Q: What is the target, and where does the binder sit?

A: It is an acyl-CoA thioesterase from Actinomycetospora, possibly a single domain of the protein. The binder, a nanobody, sits on a site made of a helical stretch, a neighbouring strand and surrounding loops.

Q: Here is the target sequence: MSDDDYVHWQDVTTRWNDDDIYGHLNNVVHHDIMDSVVNRWMIEHGCLDPHHGDTVGLVKQVHCEYRAQAGFPDVVSVGLRVGELGRTSVRFELGMRRGDGELFFEGTFTQAFVDRASEETVPIEGERRAALETLLVSPS

And the starting nanobody: EVQLVESGGGLVQAGESLRLSCAASGSTSGIRIMGWYRQPPGKQREGVAAIYSGGVTVYAESVKGRFAISKANAKNTVYLQMNSLRPEDTAVYYCKVDILLIDYWGQGTQVTVSS

In silico complex, binder last:
Amino acid sequence: MSDDDYVHWQDVTTRWNDDDIYGHLNNVVHHDIMDSVVNRWMIEHGCLDPHHGDTVGLVKQVHCEYRAQAGFPDVVSVGLRVGELGRTSVRFELGMRRGDGELFFEGTFTQAFVDRASEETVPIEGERRAALETLLVSPS
Amino acid sequence: EVQLVESGGGLVQAGESLRLSCAASGSTSGIRIMGWYRQPPGKQREGVAAIYSGGVTVYAESVKGRFAISKANAKNTVYLQMNSLRPEDTAVYYCKVDILLIDYWGQGTQVTVSS
């Protein structure tokens, strides 16, 4: 399968109010799902502490490719990988499958880490870098 | 606490413009995303536009090219410029602000577009 490269998977339940007027997920909701999956993974793996940590994520770029439709009551399986890990930024790559296994969405979510107080970019190092490396897809 | 104050709604004719504002006050440190959702009469609420703290924007396909989202960071305020309004844009518009991964919602402002 072309989506075997995704390293981490989360299930996200769709809600009645996530659909557009035709019963499909809205583009803004796709972005919310990507943001939630990325931040959940980072918090769970010690890359981010949103309430007490000195750093926060700053979204630099988002790109989306919509392949098919999904909506309530689908359960969406969201795959996550890192396509590029730089000195100060990371490009997350996400794929979304609906319950029949069809990949209906792919996107990228590029983020830097910044110091909460100064708002200056901080390098990705130590435990944060090690965790993100577990998602890194090897170059071909 | 966090309070969101929306303004700028009203009744307009098709083809006209409106600008919505939403100002966040209170414990607003750590705003990540600001955005707009709308609920048309008798229908489900839907996303309209969002802006990330770093300036990245996203738009629903139905409004792309007509609506523009922007923000004033010093005022913790998000704006929605709505041009070329159509009757199908009629809805209650809600501001949503994500602060440290917690969503806060405004009370909503009515926008009505007549033919």
């Amino acid at each position: 399968m072309s989506d075997d490269d995704y390293v981490h998977w989360q299930d996200v339940t769709t809600r009645w109010n996530d659909d557009d007027i035709y019963g499909h997920l809205n583009n803004v909701v796709h972005h919310d799902i990507m943001d939630s999956v990325v931040n959940r993974w980072m918090i769970e793996h010690g890359c981010l502490d949103p309430h007490h940590g000195d750093t926060v994520g700053l979204v630099k770029q988002v790109h989306c490719e919509y392949r098919a439709q999904a909506g309530f009551p689908d359960v969406v399986s969201v795959g996550l990988r890192v396509g590029e890990l730089g000195r100060t930024s990371v490009r997350f790559e996400l794929g979304m499958r609906r319950g029949d296994g069809e990949l209906f969405f792919e996107g990228t979510f590029t983020q830097a880490f910044v110091d909460r107080a100064s708002e200056e970019t901080v390098p990705i190092e130590g435990e944060r870098r090690a965790a993100l490396e577990t998602l890194l897809v090897s170059p071909s | 606490e966090v309070q969101l104050v929306e303004s700028g709604g009203g009744l307009v004719q098709a083809g006209e413009s409106l600008r919505l504002s939403c100002a966040a006050s209170g414990s607003t440190s750590g705003i990540r995303i600001m955005g707009w959702y709308r609920q048309p009469p008798g229908k489900q609420r839907e996303g309209v536009a969002a802006i990330y703290s770093g300036g990245v924007t996203v738009y629903a396909e139905s409004v792309k090219g007509r609506f523009a989202i922007s923000k004033a960071n010093a005022k913790n305020t998000v704006y929605l410029q709505m041009n070329s309004l159509r009757p199908e844009d009629t809805a209650v518009y809600y501001c949503k602000v994500d602060i440290l991964l917690i969503d806060y919602w405004g009370q909503g402002t009515q926008v009505t577009v007549s033919s």

How should I read the results?

A: All structures and outcomes here are computed predictions, not measurements. Numbering runs sequentially along each chain, not by an antibody scheme. Each variant edits the incumbent, the best design so far, and is compared with it.

Q: What does Arg32Leu do? This CDR1 arginine forms a salt bridge with target Asp35.

A: It is predicted to be beneficial and is carried forward. The pose shifts: Leu32 rests against target Asn39, binder Ile33 meets target Asp35, and binder Tyr52 gains hydrogen bonds to target His31. Some contacts go, including binder Tyr37's hydrogen bond to target Asp32. The closer fit of the neighbours probably outweighs the lost salt bridge.

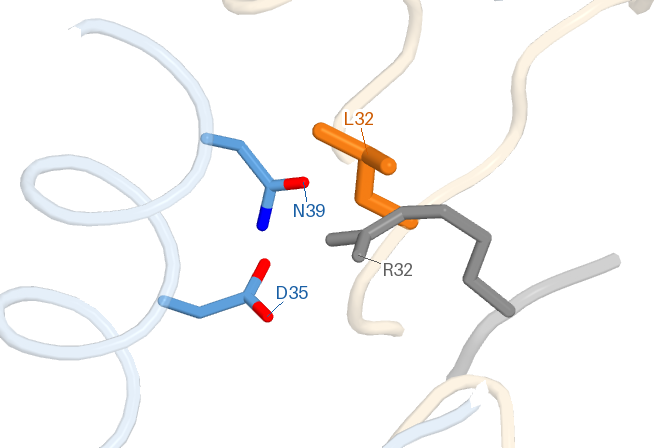
Arg32Leu with target Asp35 and Asn39, showing the old side chain in gray, the new in orange and target residues in blue. Here and below, any dashes link polar atoms that lie close in one sampled model; the text goes by what most predictions agree on, which may be fewer bonds.

Q: And Tyr59Asn in CDR2, where the backbone hydrogen-bonds to target Asn27?

A: The modelled interaction gets stronger, so Asn59 joins the incumbent. The same backbone bond remains, and the contacts don't explain the gain.

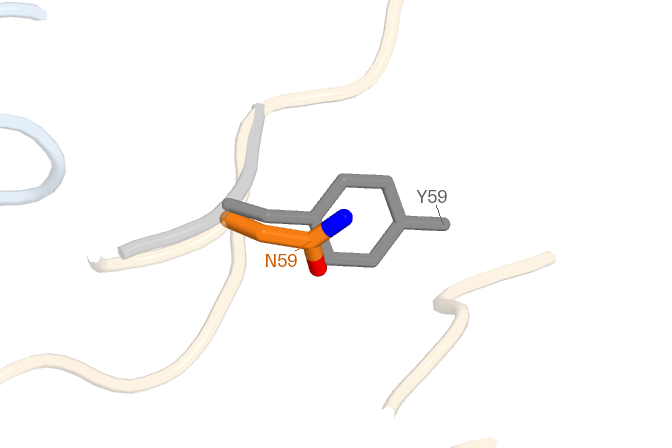
Tyr59Asn, with no target residue near enough to be drawn.

Q: Next door, Val58 lies against target Val28 and His31. What about Val58Leu?

A: It is predicted to diminish binding sharply and is dropped. Leu58 keeps both contacts and adds target Asn27, while binder Asp98 gains a hydrogen bond to target Ser36. More contact need not mean a better fit: leucine branches further from the backbone and may sit awkwardly here.

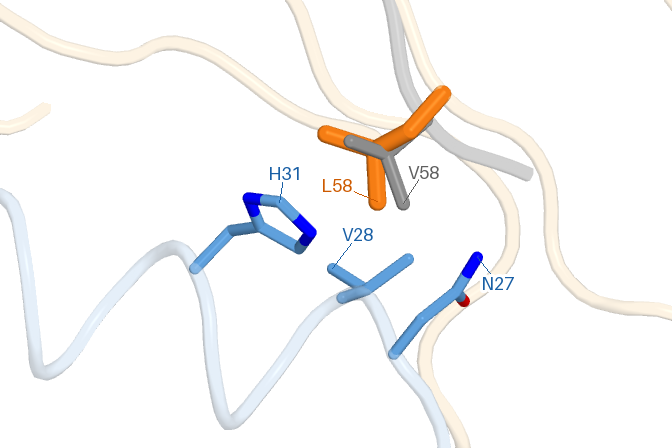
Val58Leu with target Asn27, Val28 and His31.

Q: Ala50 in CDR2 only grazes target Val28. How does Ala50Pro fare?

A: It is predicted to be strongly deleterious, and the incumbent stands. No reliable pose emerges. Proline restricts the backbone and lacks an amide hydrogen, so it may distort the strand leading into CDR2.

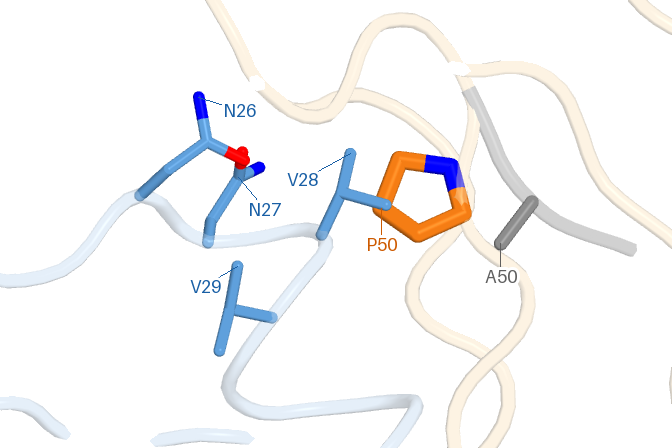
Ala50Pro overlaid on the earlier pose, with target Asn26, Asn27, Val28 and Val29.

Q: What about Ser29Leu/Val58Ile? Ser29 in CDR1 hydrogen-bonds to target Arg116, and Val58 touches target Val28 and His31.

A: The pair is predicted to boost binding, and both edits are kept. Leu29 has no consistent partner, and Ile58 lies against target His31. Binder Ile31 gains target Pro50 and Val56, and binder Asp98 trades an unfavourable approach to target Asp35 for a hydrogen bond to Ser36. Binder Leu101 leaves target Asn39 and Ile43. Isoleucine retains valine's branching near the backbone, which might suit position 58, but neither edit can be credited alone.

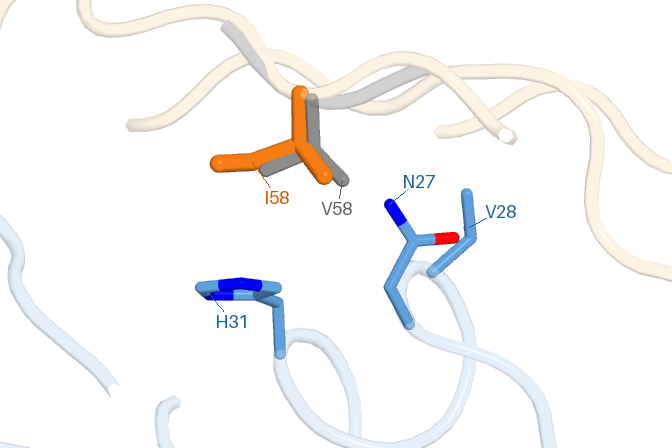
Val58Ile with target Asn27, Val28 and His31.

Q: And Thr28Asp/Lys96Tyr? Thr28 in CDR1 brushes target Pro50 and His51; Lys96 in CDR3 touches target Ile21 and forms a salt bridge with target Asp32.

A: The modelled interaction gets much weaker, and neither edit stays. The binder's placement becomes uncertain. Losing the positive charge opposite target Asp32 is a plausible cause, though the added aspartate could also contribute.

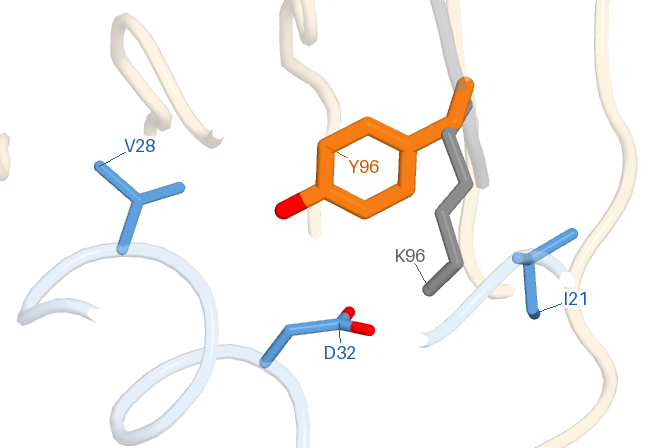
Lys96Tyr overlaid on the earlier pose, with target Ile21, Val28 and Asp32.

Q: Gly54 in CDR2 shares a backbone-to-backbone hydrogen bond with target Val59. What happens with Gly54Leu?

A: Binding is predicted to diminish greatly, so glycine stays. There is no dependable pose. Backbone pairing requires a close approach, and leucine probably crowds the target strand or disfavours the turn that glycine allows.

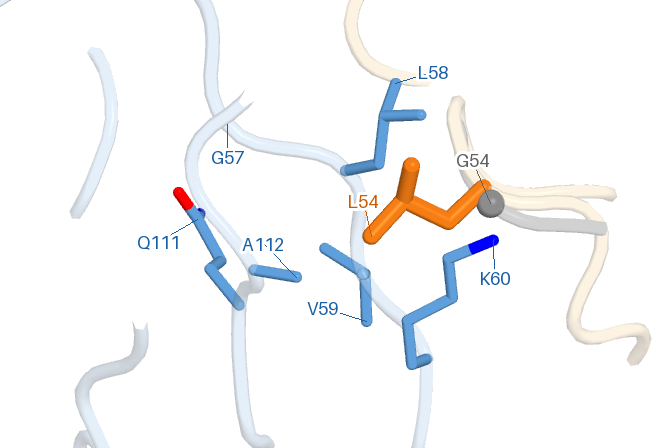
Gly54Leu overlaid on the earlier pose, with target Gly57, Leu58, Val59, Lys60, Gln111 and Ala112.

Q: In CDR3, Leu101 now leans on target Arg40. How does Leu101Phe do?

A: It is predicted to be highly deleterious and is set aside. The complex has no well-defined arrangement. A rigid aromatic ring may not fit where leucine does along the target helix.

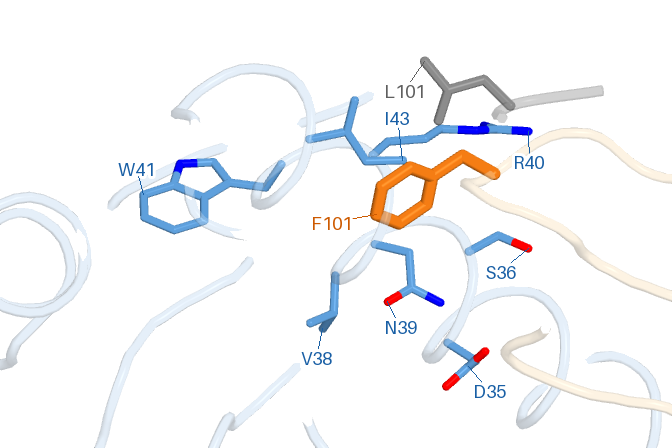
Leu101Phe overlaid on the earlier pose, with target Asp35, Ser36, Val38, Asn39, Arg40, Trp41 and Ile43.

Q: And Leu101Glu, replacing that same contact with target Arg40?

A: The modelled interaction becomes far weaker, again without a reliable pose, and leucine remains. A nearby arginine does not guarantee a useful salt bridge. Together, the two variants suggest that this spot favours a nonpolar side chain of leucine's size and shape.

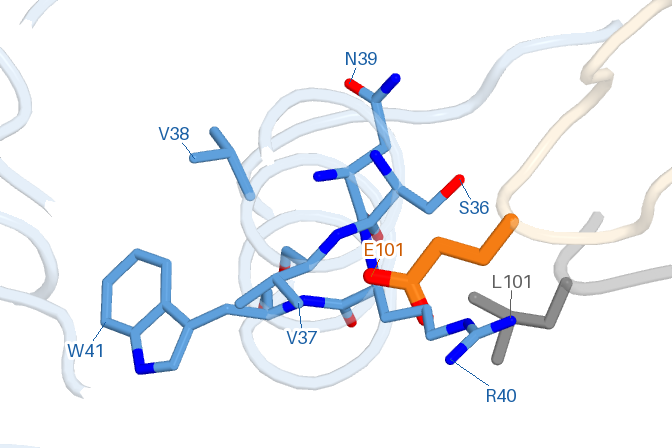
Leu101Glu overlaid on the earlier pose, with target Ser36, Val37, Val38, Asn39, Arg40 and Trp41.

Q: What does Thr28Glu do, given threonine's light contact with target Pro50 and His51?

A: It is predicted to diminish binding substantially and is not kept. Glu28 just skims target His51, the pose moves, and binder Leu32 loses target Asn39. Binder Asp103 escapes the like charge of target Asp32, evidently without compensating. An acid may be unwelcome at position 28, which would also fit the aspartate variant.

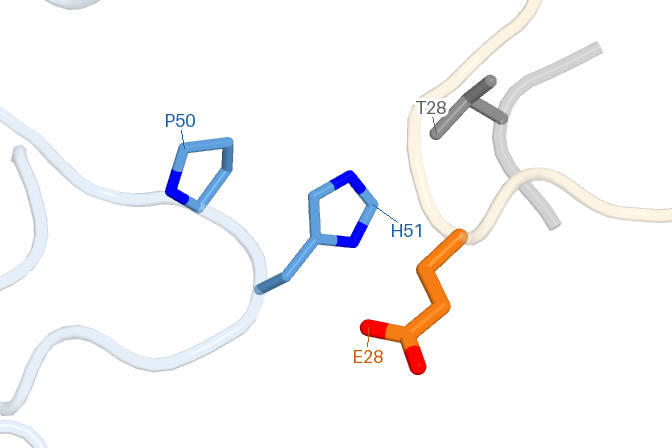
Thr28Glu with the earlier binder overlaid on the new pose, beside target Pro50 and His51.

Q: Gly55 in CDR2 makes only glancing contact with target Val59. What about Gly55Leu?

A: The prediction is strongly deleterious, leaving the incumbent unchanged. No pose can be trusted. As at position 54, the turn probably depends on glycine's flexibility or small size.

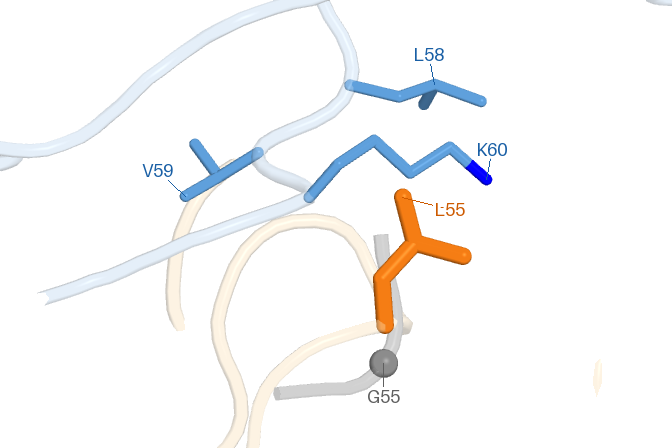
Gly55Leu overlaid on the earlier pose, with target Leu58, Val59 and Lys60.

Q: Leu100 in CDR3 sits against target Ile43. How does Leu100Tyr compare?

A: The modelled interaction gets considerably weaker, so Leu100 stays. Tyr100 reaches target Pro50 instead, while binder Ile31 loses target Pro50 and Val56, and binder Ile33 loses target Asp32. Binder Leu32 gains target Gly57, but binder Asp98 again nears the like charge of target Asp35. The larger ring seems to displace CDR1 from its hydrophobic patch.

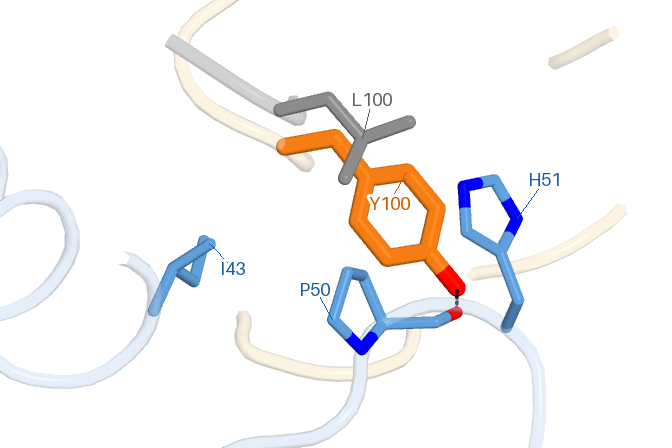
Leu100Tyr with target Ile43, Pro50 and His51.

Q: Tyr52 in CDR2 hydrogen-bonds to target His31 and nestles among His31, Asp35, Val59 and Val62. What does Tyr52Arg do?

A: A large drop in binding is predicted, and tyrosine is retained. The variant finds no convincing pose. Arginine could in principle pair with target Asp35, but probably cannot replace a ring that covers two valines while presenting a hydroxyl.

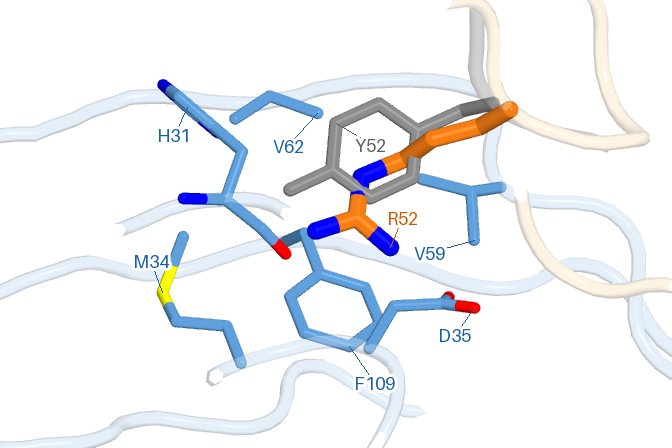
Tyr52Arg overlaid on the earlier pose, with target His31, Met34, Asp35, Val59, Val62 and Phe109.

Q: And Ile31Leu/Lys96Tyr? Ile31 in CDR1 touches target Pro50 and Val56, and Lys96 has its contact with target Ile21 and salt bridge to target Asp32.

A: This pair is predicted to be severely deleterious and is discarded. Its pose is unresolved. Both variants containing Lys96Tyr fare this way, which points toward the lost salt bridge, but that edit never appears alone and Ile31Leu may share the blame.

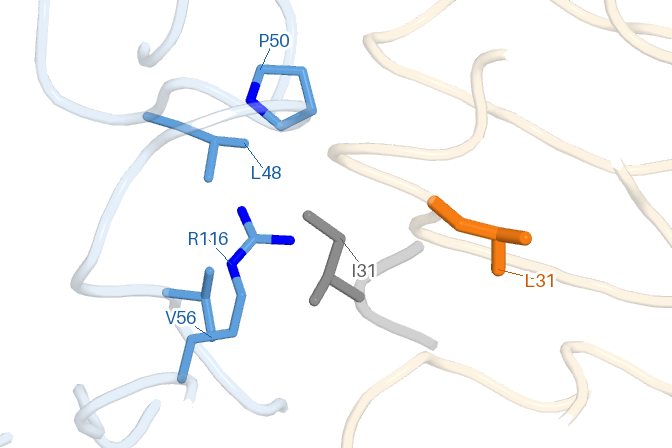
Ile31Leu overlaid on the earlier pose, with target Leu48, Pro50, Val56 and Arg116.

Q: Ser27 in CDR1 lightly touches target Arg116. What about Ser27Gln?

A: The modelled interaction gets weaker, and serine stays. Gln27 finds no lasting partner, and binder Asp98 loses its hydrogen bond to target Ser36. The contacts don't show how an edit at the edge causes that change.

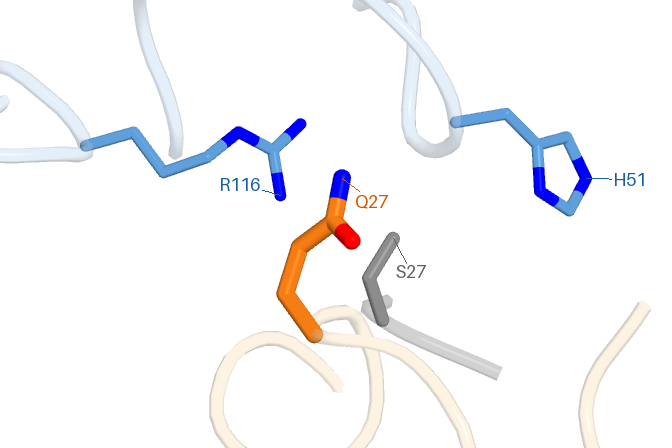
Ser27Gln with target His51 and Arg116.

Q: Ile33 in CDR1 contacts target His31, Asp32 and Asp35, and its backbone hydrogen-bonds to that last residue. How does Ile33Tyr fare?

A: It is predicted to diminish binding heavily and is not adopted. No credible pose results. Tyrosine is probably too bulky for a position pressed so closely against the helix.

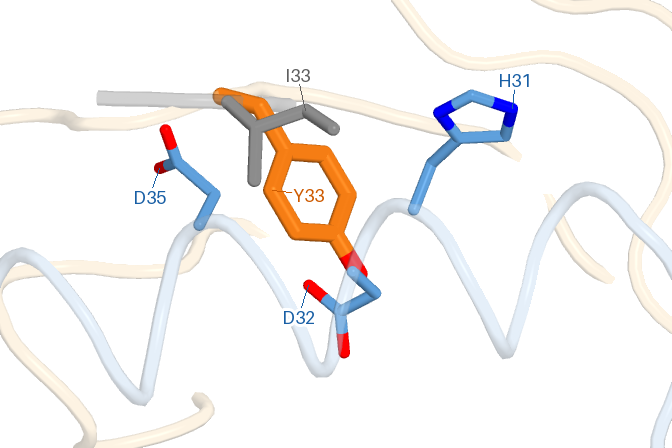
Ile33Tyr overlaid on the earlier pose, with target His31, Asp32 and Asp35.

Q: Ser53 in CDR2 touches target Leu58 and hydrogen-bonds to the backbone of target Gly57 and Val59. What does Ser53Asp do?

A: The modelled interaction gets much weaker, so serine remains. Asp53 keeps target Leu58 and the Val59 bond but loses Gly57. Binder Gly54 loses its backbone pairing, binder Ile31 leaves target Pro50 and Val56, and binder Asp98 nears target Asp35, although binder Leu29 gains target His51. Unlike serine, charged aspartate cannot donate a side-chain hydrogen bond, which may loosen the loop's hold on the strand.

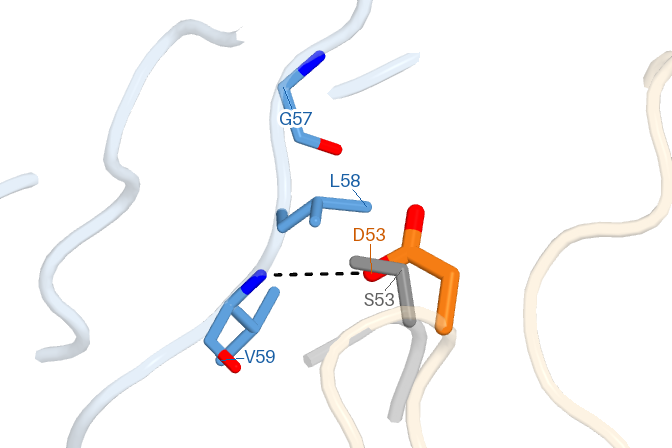
Ser53Asp with target Gly57, Leu58 and Val59.

Q: Which design is best overall?

A: The one carrying Ser29Leu/Arg32Leu/Val58Ile/Tyr59Asn. It is predicted to bind far more strongly than the start, with a confidently modelled interface.

Its sequence is: EVQLVESGGGLVQAGESLRLSCAASGSTLGILIMGWYRQPPGKQREGVAAIYSGGVTINAESVKGRFAISKANAKNTVYLQMNSLRPEDTAVYYCKVDILLIDYWGQGTQVTVSS

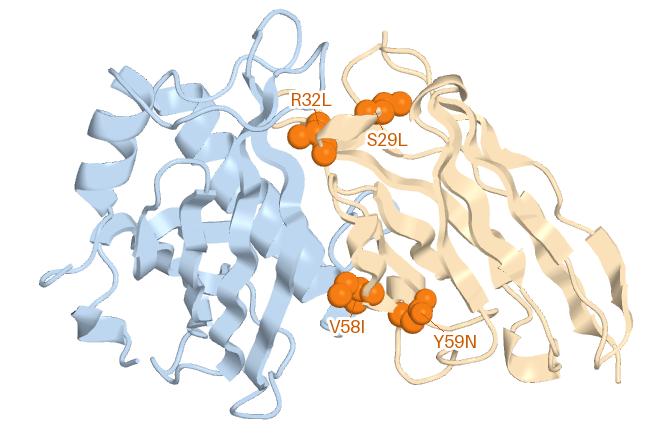
The whole final complex, with the target pale blue, the binder pale orange and side chains that differ from the start as orange spheres.

Q: So what does this target want from a binder?

A: Along the target strand from Gly57 to Val62, the predictions favour a compact CDR2 turn: a small hydrogen-bond donor at binder position 53, glycines at 54 and 55, and aromatic Tyr52 bridging to the target helix at His31.

Elsewhere they favour medium-sized aliphatic side chains: binder Ile31 on target Pro50 and Val56, Leu32 on Asn39, Ile33 on His31, Asp32 and Asp35, Leu100 on Ile43, and Leu101 on Arg40. Binder position 58 appears to prefer valine or isoleucine to leucine. A positive charge at binder position 96, opposite target Asp32, looks worth keeping, and Asn59 is favoured over tyrosine for unclear reasons.

The predictions disfavour aromatic rings at binder positions 33, 100 and 101, acids at 28, 53 and 101, glutamine at 27, proline at 50, arginine at 52, and leucine in place of either turn glycine. Close fit and backbone hydrogen bonds seem to count for more here than added bulk or charge.